Designing a nanobody against cystatin-B

Our target is cystatin-B, an inhibitor of cysteine proteases: MMCGGSSATQPATAETQAIADQVKPQLEEQENKKYTIFKAVEFRSQVVAGTNYFIKVQVDDDEFVHIRVFQSLPHENKPLALSSYQTHKARHDELAYF

Our binder begins as this nanobody: QVQLQESGGGLVQAGGSLRLSCAASGSKYLIIYMGWYRQAPGKEREFVAGITLDGKTYYADSVKGRFTISRDNAKNTVYLQMNSLKPEDTAVYYCAVLAFRRIGSGGNLGIAKTYWGQGTQVTVSS

Backbone model:
């Protein structure tokens, strides 16, 4: 990874959940769906001009979504953005870059 | 925590120059963005200049052409060369960095966070 760095997949933390929660409304709008379960389970990071977080989120007993969340550079003062996502993922689907 | 040490502030006459430095230390951090903010009495902290890991620079309109930001990645140090200083530049200047804390020996990165220095006073007399 030569675009400033990236990490391997890691267990989600409370900070990961906070990031997911900030973009949950954006995902619900795109999917026209309300998620009663929205538990971040793992994530990985990618340095770009800012940071991409790729987060695996549990939305039902055996249903996951992978979300990409963009955090802009500090001086840009922009909110976290849901930039892409993949639905209908399984528990063991690899959290890849997309 | 990353530790930030600013230096180079002081008193200078209008038209003069100063060079600020900020050294970031912390053995387990990847610093991806470094910058300078300033805060004058009674005003909100404002962005001055920033530089990314790959060298892209950003400047507030009020300082373009007068201030130059640069960094030394090997030393995790950012510099602000301030030329043609004006009384309006009087402020406490804060170093800020966006950094990942590395977790364990495997190169894992957590969530990037912004860390702030304690500030250095720049006073420009007329």

Residues are numbered sequentially along each chain, not by an antibody scheme. Every structure and outcome here is a computed prediction, not a measurement.

Where do the two meet? The binder's Y33, Y37, F47, Y58 and L98 gather around target L73, P74 and H75. Its long CDR3 loop reaches across target strand residues F43, S45, V47, T51 and Y53 to target helix residues E15 and I19 and loop residues S7 and Q10. Each variant is made from the best binder so far, which we call the template.

What's the likely effect of L98I? Likely a large loss in binding. In CDR3, L98 rests against target P74, and with isoleucine the complex cannot be modelled reliably. The two side chains are equal in size, so the trouble is probably shape: isoleucine branches closer to the backbone.

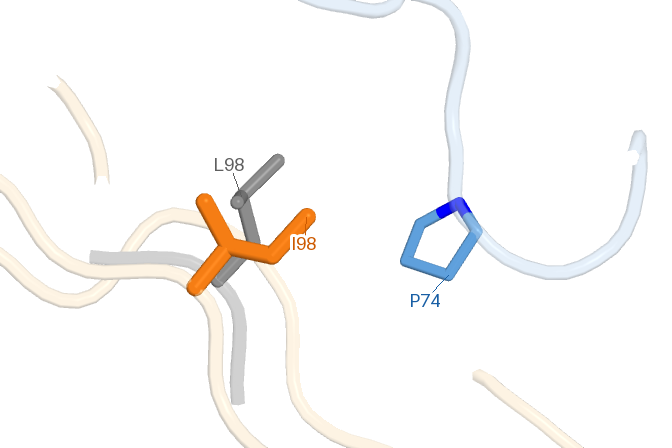
L98I is shown beside target P74, with the old side chain gray, the new one orange and the target blue. Each close-up shows one of several predicted models, with close polar atoms joined by dashes; the discussion ignores those that don't recur across predictions.

How is the thermodynamic favourability of binding affected by L30I+L98Y? It is predicted to be about the same, so the template stays. Position 30, in CDR1, makes no lasting contact either way. Y98 keeps the packing against target P74, adds packing against target Q71, and hydrogen-bonds to target T51 and Q71. There seems to be room for a ring, but extra contacts need not mean a gain.

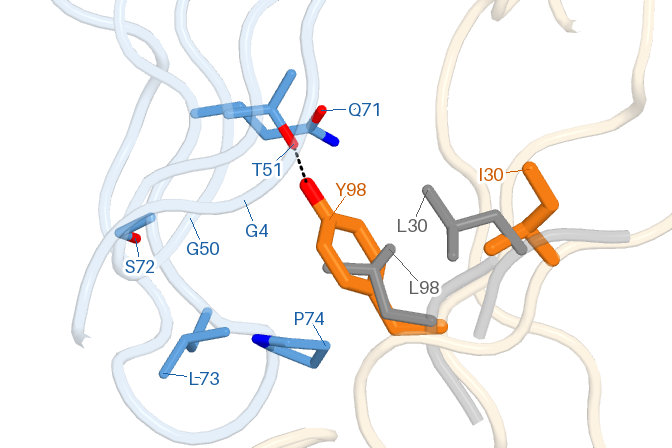
L98Y and L30I are shown with target T51, Q71 and P74.

If we swap in the G107T+I111R variant, does the binder hold onto the target any differently? Yes, it is predicted to hold less well. In CDR3, G107 only grazes target S6 and S7, while I111 nestles among target E15, I19, F43 and Y53. The variant's placement is uncertain. Charged arginine may suit that largely hydrophobic pocket poorly, though we cannot separate the two replacements.

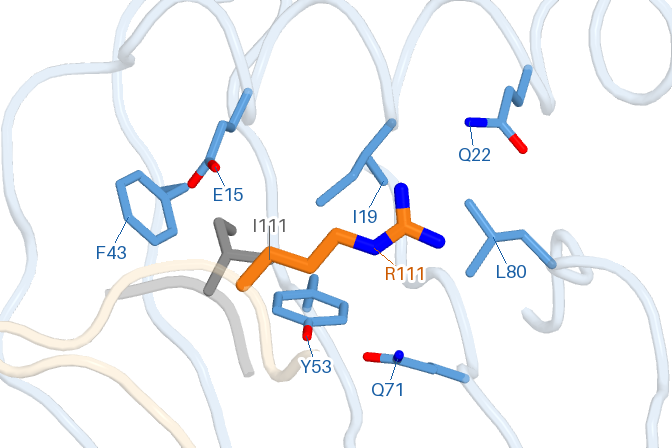
I111R is shown among target E15, I19, F43 and Y53.

What should we expect from Y33M+I111V? A large predicted loss in binding. Y33, in CDR1, lies against target L73, P74 and H75 and hydrogen-bonds to that histidine. Methionine lacks both ring and hydroxyl, and valine offers less bulk to the pocket around binder position 111. Either could matter, and no dependable structure emerges to tell us which.

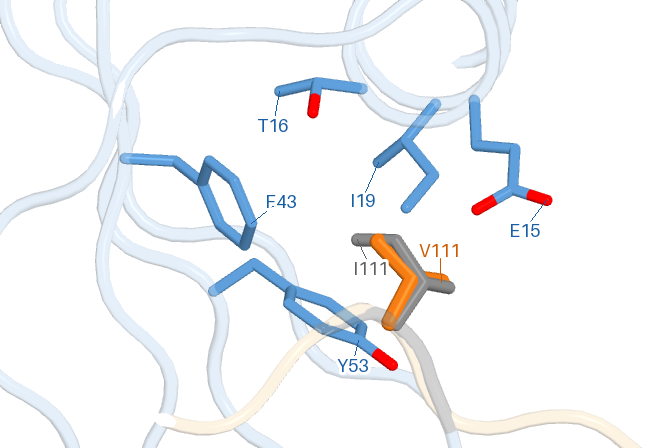
I111V is shown among target E15, I19, F43 and Y53.

Does I103L+L109V make binding more or less favourable? Neither, by prediction, and the template stays. In CDR3, position 103 gives up a faint touch on target Q10. Position 109 keeps its backbone hydrogen bond to target Q10 but packs against target M2 instead of S7, while binder G110 loses its backbone bond to target S45. This stretch appears to tolerate some rearrangement.

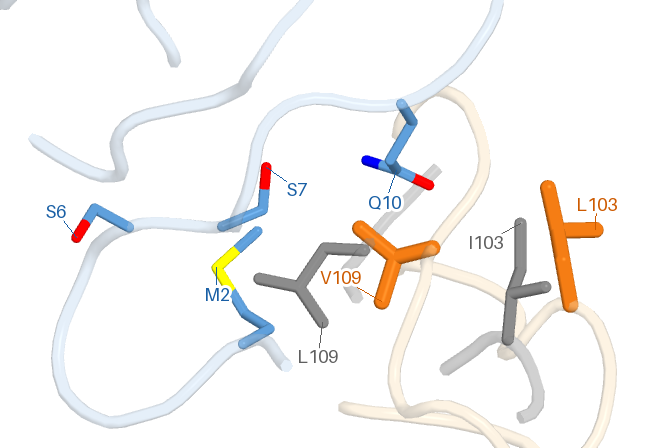
L109V and I103L are shown with target M2, S7 and Q10.

Does the binder hold on any differently with N108T? Yes, it is predicted to hold on better, and this becomes the template. N108, in CDR3, packs against target Q10, whereas T108 makes a backbone hydrogen bond to it. Binder G110 takes over L109's backbone bond to target Q10 and releases target S45, and binder I111 loses its packing against target F43. Threonine may favour a different loop shape, though these trades do not clearly explain the gain.

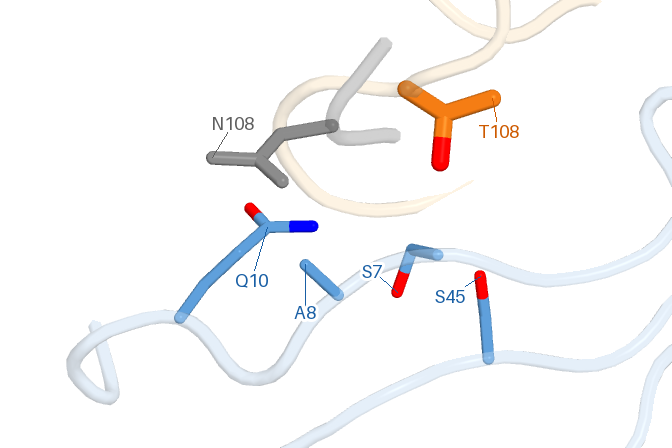
N108T is shown with target S7, A8, Q10 and S45.

What's the likely effect of I32W+A112I? Likely a large loss in binding. I32, in CDR1, leans on target V47, and A112, in CDR3, hydrogen-bonds through its backbone to target Y53. Both replacements add bulk, so crowding is plausible, but the variant yields no trustworthy arrangement to inspect.

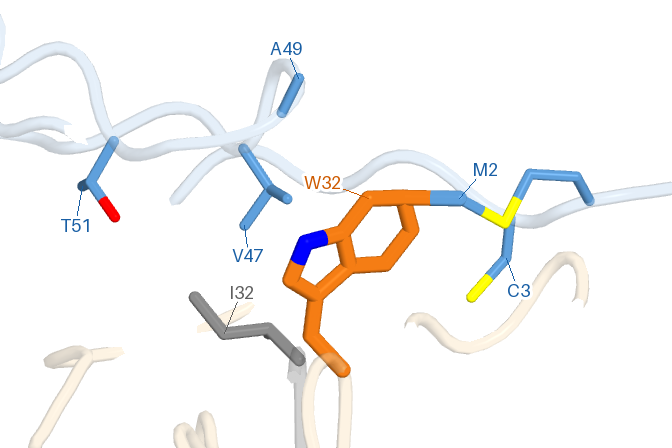
I32W is shown with target M2, V47, A49 and T51.

How does the favourability of binding respond to I32W+K113E? It drops sharply in the prediction, again leaving the new contacts unknown. Binder K113, in CDR3, forms a salt bridge with target E15, and glutamate would put like charges together. Tryptophan near target V47 is also suspect, having appeared in two large losses, but neither isolates it.

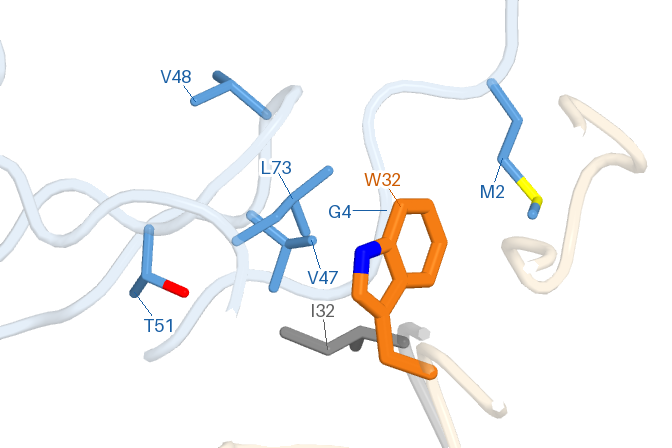
I32W is shown with target V47, V48, T51 and L73.

If we swap in L109N+G110S, does the grip change? Yes, it is predicted to weaken greatly. N109 gains a backbone hydrogen bond to target Q10, which leucine only brushes in this template. S110 loses glycine's bond to that residue and finds no stable partner, and binder T52 slips from target L73. Glycine can adopt backbone angles that other residues resist, and the loop may need that freedom.

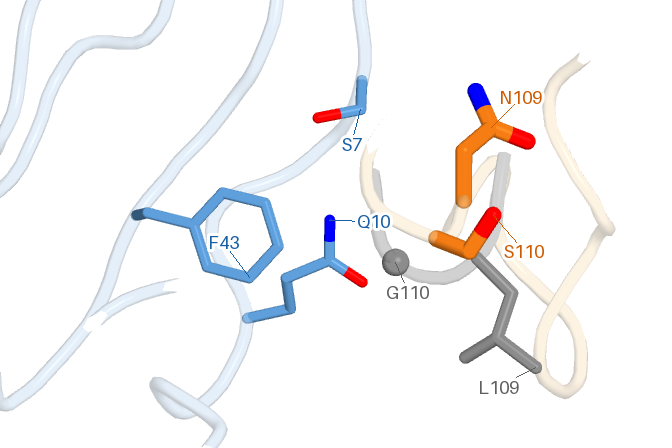
L109N and G110S are shown with target S7, Q10 and F43.

What is G110I+A112P likely to do? It brings a large predicted loss in binding. In the template, these positions make backbone hydrogen bonds to target Q10 and Y53 respectively, while the variant cannot be placed with confidence. Both new residues restrict the backbone, so either might keep CDR3 from lying along the target.

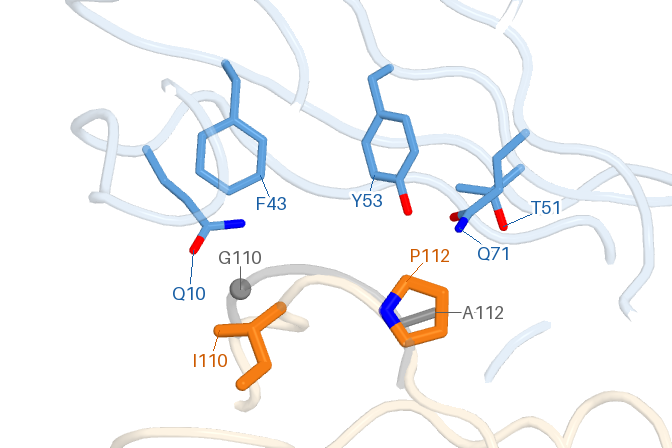
G110I and A112P are shown with target Q10, F43, T51 and Y53.

How is the favourability of binding affected by A112P+K113Y? It is computed to be essentially unaffected, so the template stays. P112 exchanges the backbone bond to target Y53 for packing against target T51 and Y53, and Y113 hydrogen-bonds to target E15 in place of the salt bridge. Binder T108 and G110 lose their bonds to target Q10, G110 regains target S45, and binder I111 shifts from target I19 to F43. Proline is tolerated in this company, which turns suspicion toward G110I in the previous variant.

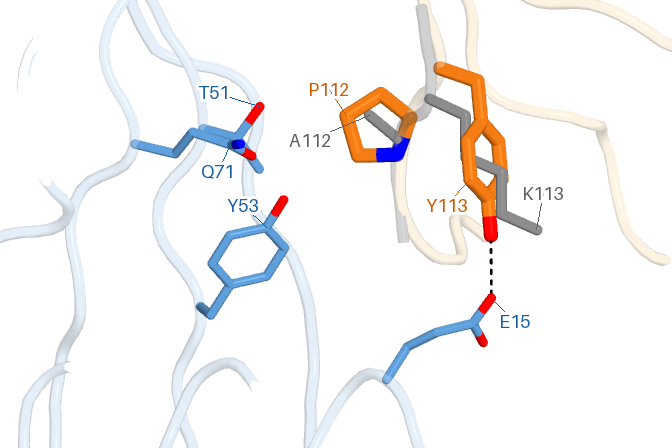
A112P and K113Y are shown with target E15, T51, Y53 and Q71.

Does R102Y+A112Q alter the binder's hold? Yes, the predicted hold is far weaker, with no reliable bound structure. R102, in CDR3, has no persistent target contact, whereas A112 bonds to target Y53. Glutamine may be too large where compact alanine and proline fit, though an indirect effect of R102Y remains possible.

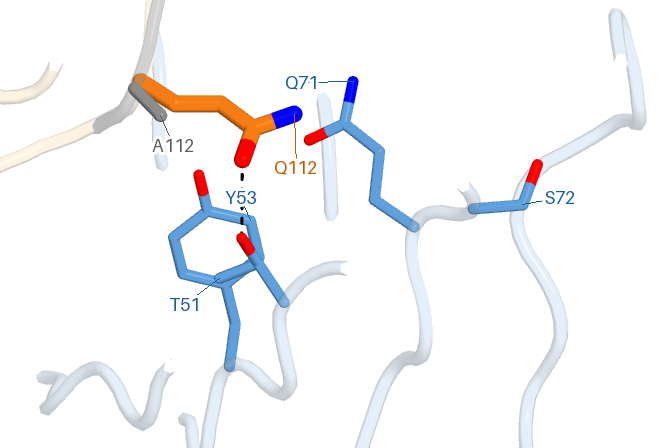
A112Q is shown with target T51, Y53, Q71 and S72.

What's the likely effect of Y58R+G110A? Likely a large loss in binding. Y58, in CDR2, lays its ring against target L73 and H75, and binder G110 bonds to target Q10. The new contacts cannot be established. Losing the ring may hurt, and notice that serine, isoleucine and alanine at binder position 110 all accompany large losses, always alongside another replacement.

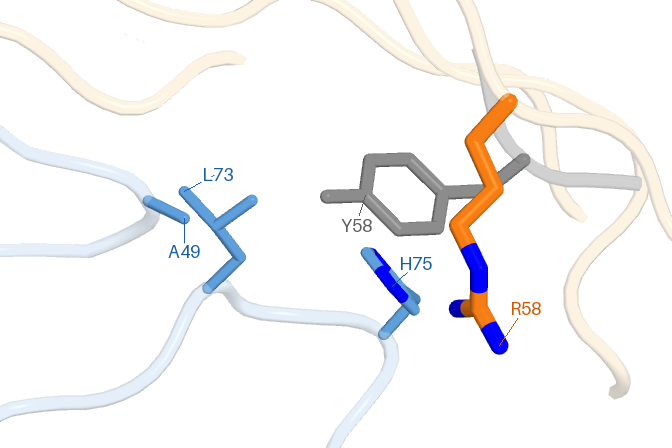
Y58R is shown with target A49, L73 and H75.

What happens to the favourability of binding with F100L+I103V? It is predicted to go up, and both replacements enter the template. In CDR3, F100 contacts target S45 and V47, while the smaller L100 keeps only V47. Position 103 gains a light touch on target Q10. Binder L109 now packs against and backbone-bonds to target S7, and binder T108 packs against target Q10. Lost are the backbone bonds from binder T108 and G110 to target Q10, and I111's packing against target E15. The loop may settle more comfortably, but neither replacement can claim the credit alone.

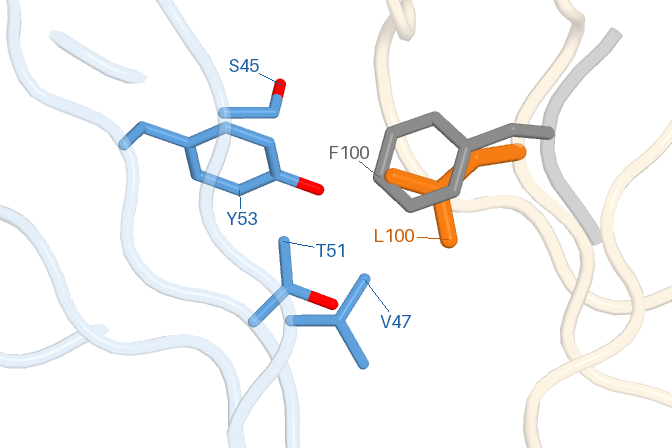
F100L is shown with target S45, V47, T51 and Y53.

If we swap in I32S+T52I, does the binder hold on differently? Yes, it is predicted to hold on better, giving us a new template. S32 only skims target V47, where isoleucine packs. In CDR2, position 52 goes from grazing target L73 to packing against target A49 and L73. Binder A112 gains packing against target T51 and loses a backbone bond to target Q71. A nonpolar side chain meeting two nonpolar partners plausibly helps, though the smaller residue at 32 may contribute.

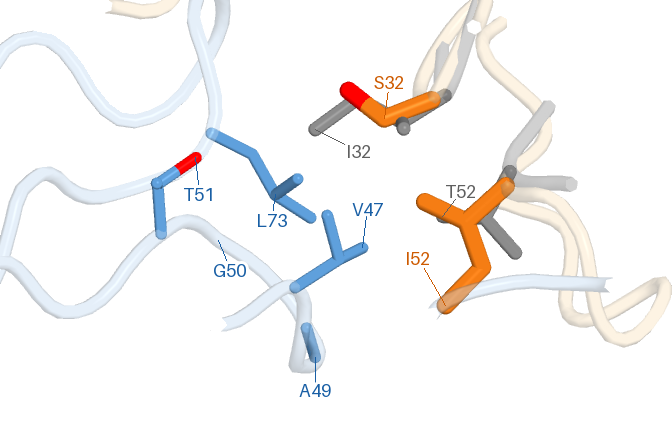
I32S and T52I are shown with target V47, A49, T51 and L73.

What should we expect from I111P? A large predicted loss in binding. Proline still meets target F43 and Y53 but no longer reaches target I19. With only one replacement, we can assign the loss to this position, probably through poorer filling of the pocket, a constrained backbone, or both.

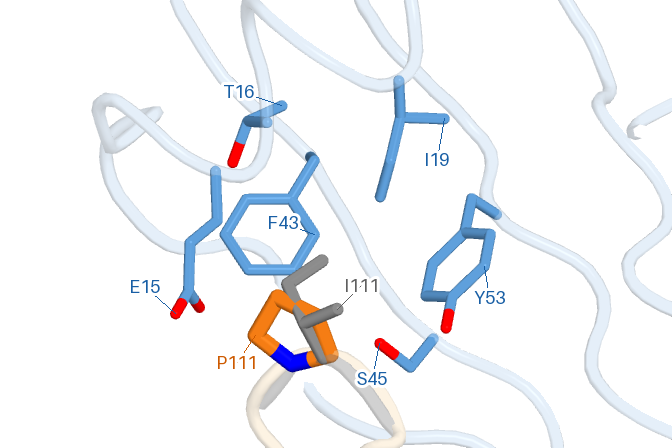
I111P is shown among target E15, I19, F43 and Y53.

How is the favourability of binding affected by L53H+T108Q? It is predicted to stay about level, and neither replacement is kept. Binder position 53, in CDR2, loses a marginal contact with target V47. Q108 still packs against target Q10, and adds packing against target A8 and a hydrogen bond to the backbone of target T9. The added contacts bring no evident net benefit.

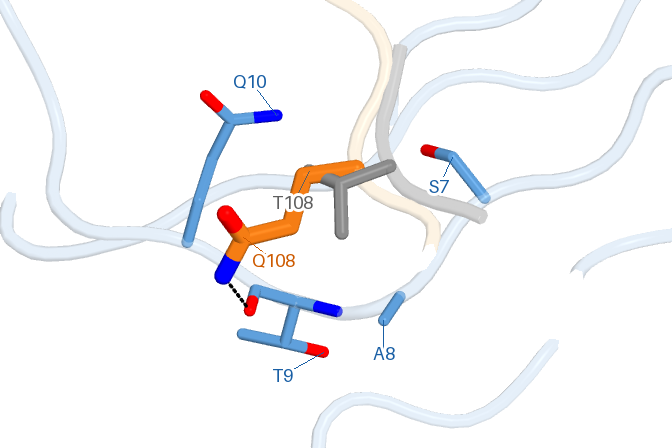
T108Q is shown with target S7, A8, T9 and Q10.

The best design overall carries I32S+T52I+F100L+I103V+N108T. It has a confidently modelled interface and is predicted to bind far better than the starting nanobody. Its sequence is: QVQLQESGGGLVQAGGSLRLSCAASGSKYLISYMGWYRQAPGKEREFVAGIILDGKTYYADSVKGRFTISRDNAKNTVYLQMNSLKPEDTAVYYCAVLALRRVGSGGTLGIAKTYWGQGTQVTVSS

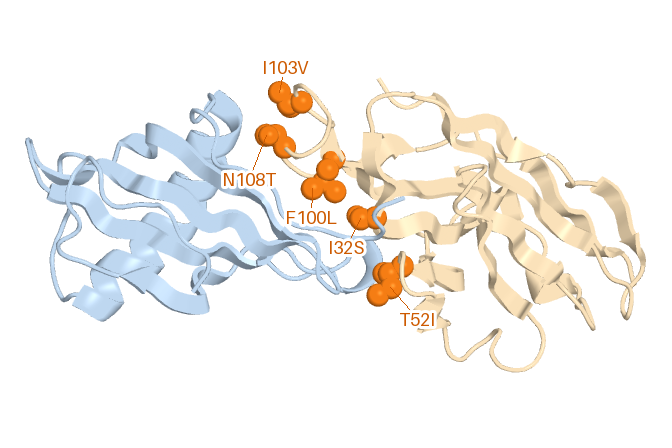
The final complex is shown with the target pale blue, the binder pale orange and the side chains that differ from the start as orange spheres.

So what does cystatin-B want from a binder? Around target L73, P74 and H75, the predictions favour aromatic and hydrophobic side chains. Binder Y33 and Y37 supply hydrogen bonds, F47 and Y58 add rings, and I52 extends the packing to target A49. Binder position 98 accepts leucine or tyrosine, but not isoleucine. Near target V47, the favoured design has leucine at 100 and a small serine at 32, each introduced with a partner.

Along CDR3, the predictions favour threonine over asparagine at 108, and a backbone able to hydrogen-bond to target S7, Q10, S45 and Y53. They retain glycine at 110, isoleucine at 111 against target I19, F43 and Y53, a compact residue at 112, and a side chain at 113 that can pair with target E15. They argue directly against proline at 111. Less certainly, because the evidence comes from paired replacements, they warn against arginine or valine there, any replacement of G110, tryptophan at 32, bulk at 112, negative charge at 113, and giving up the tyrosines at 33 and 58.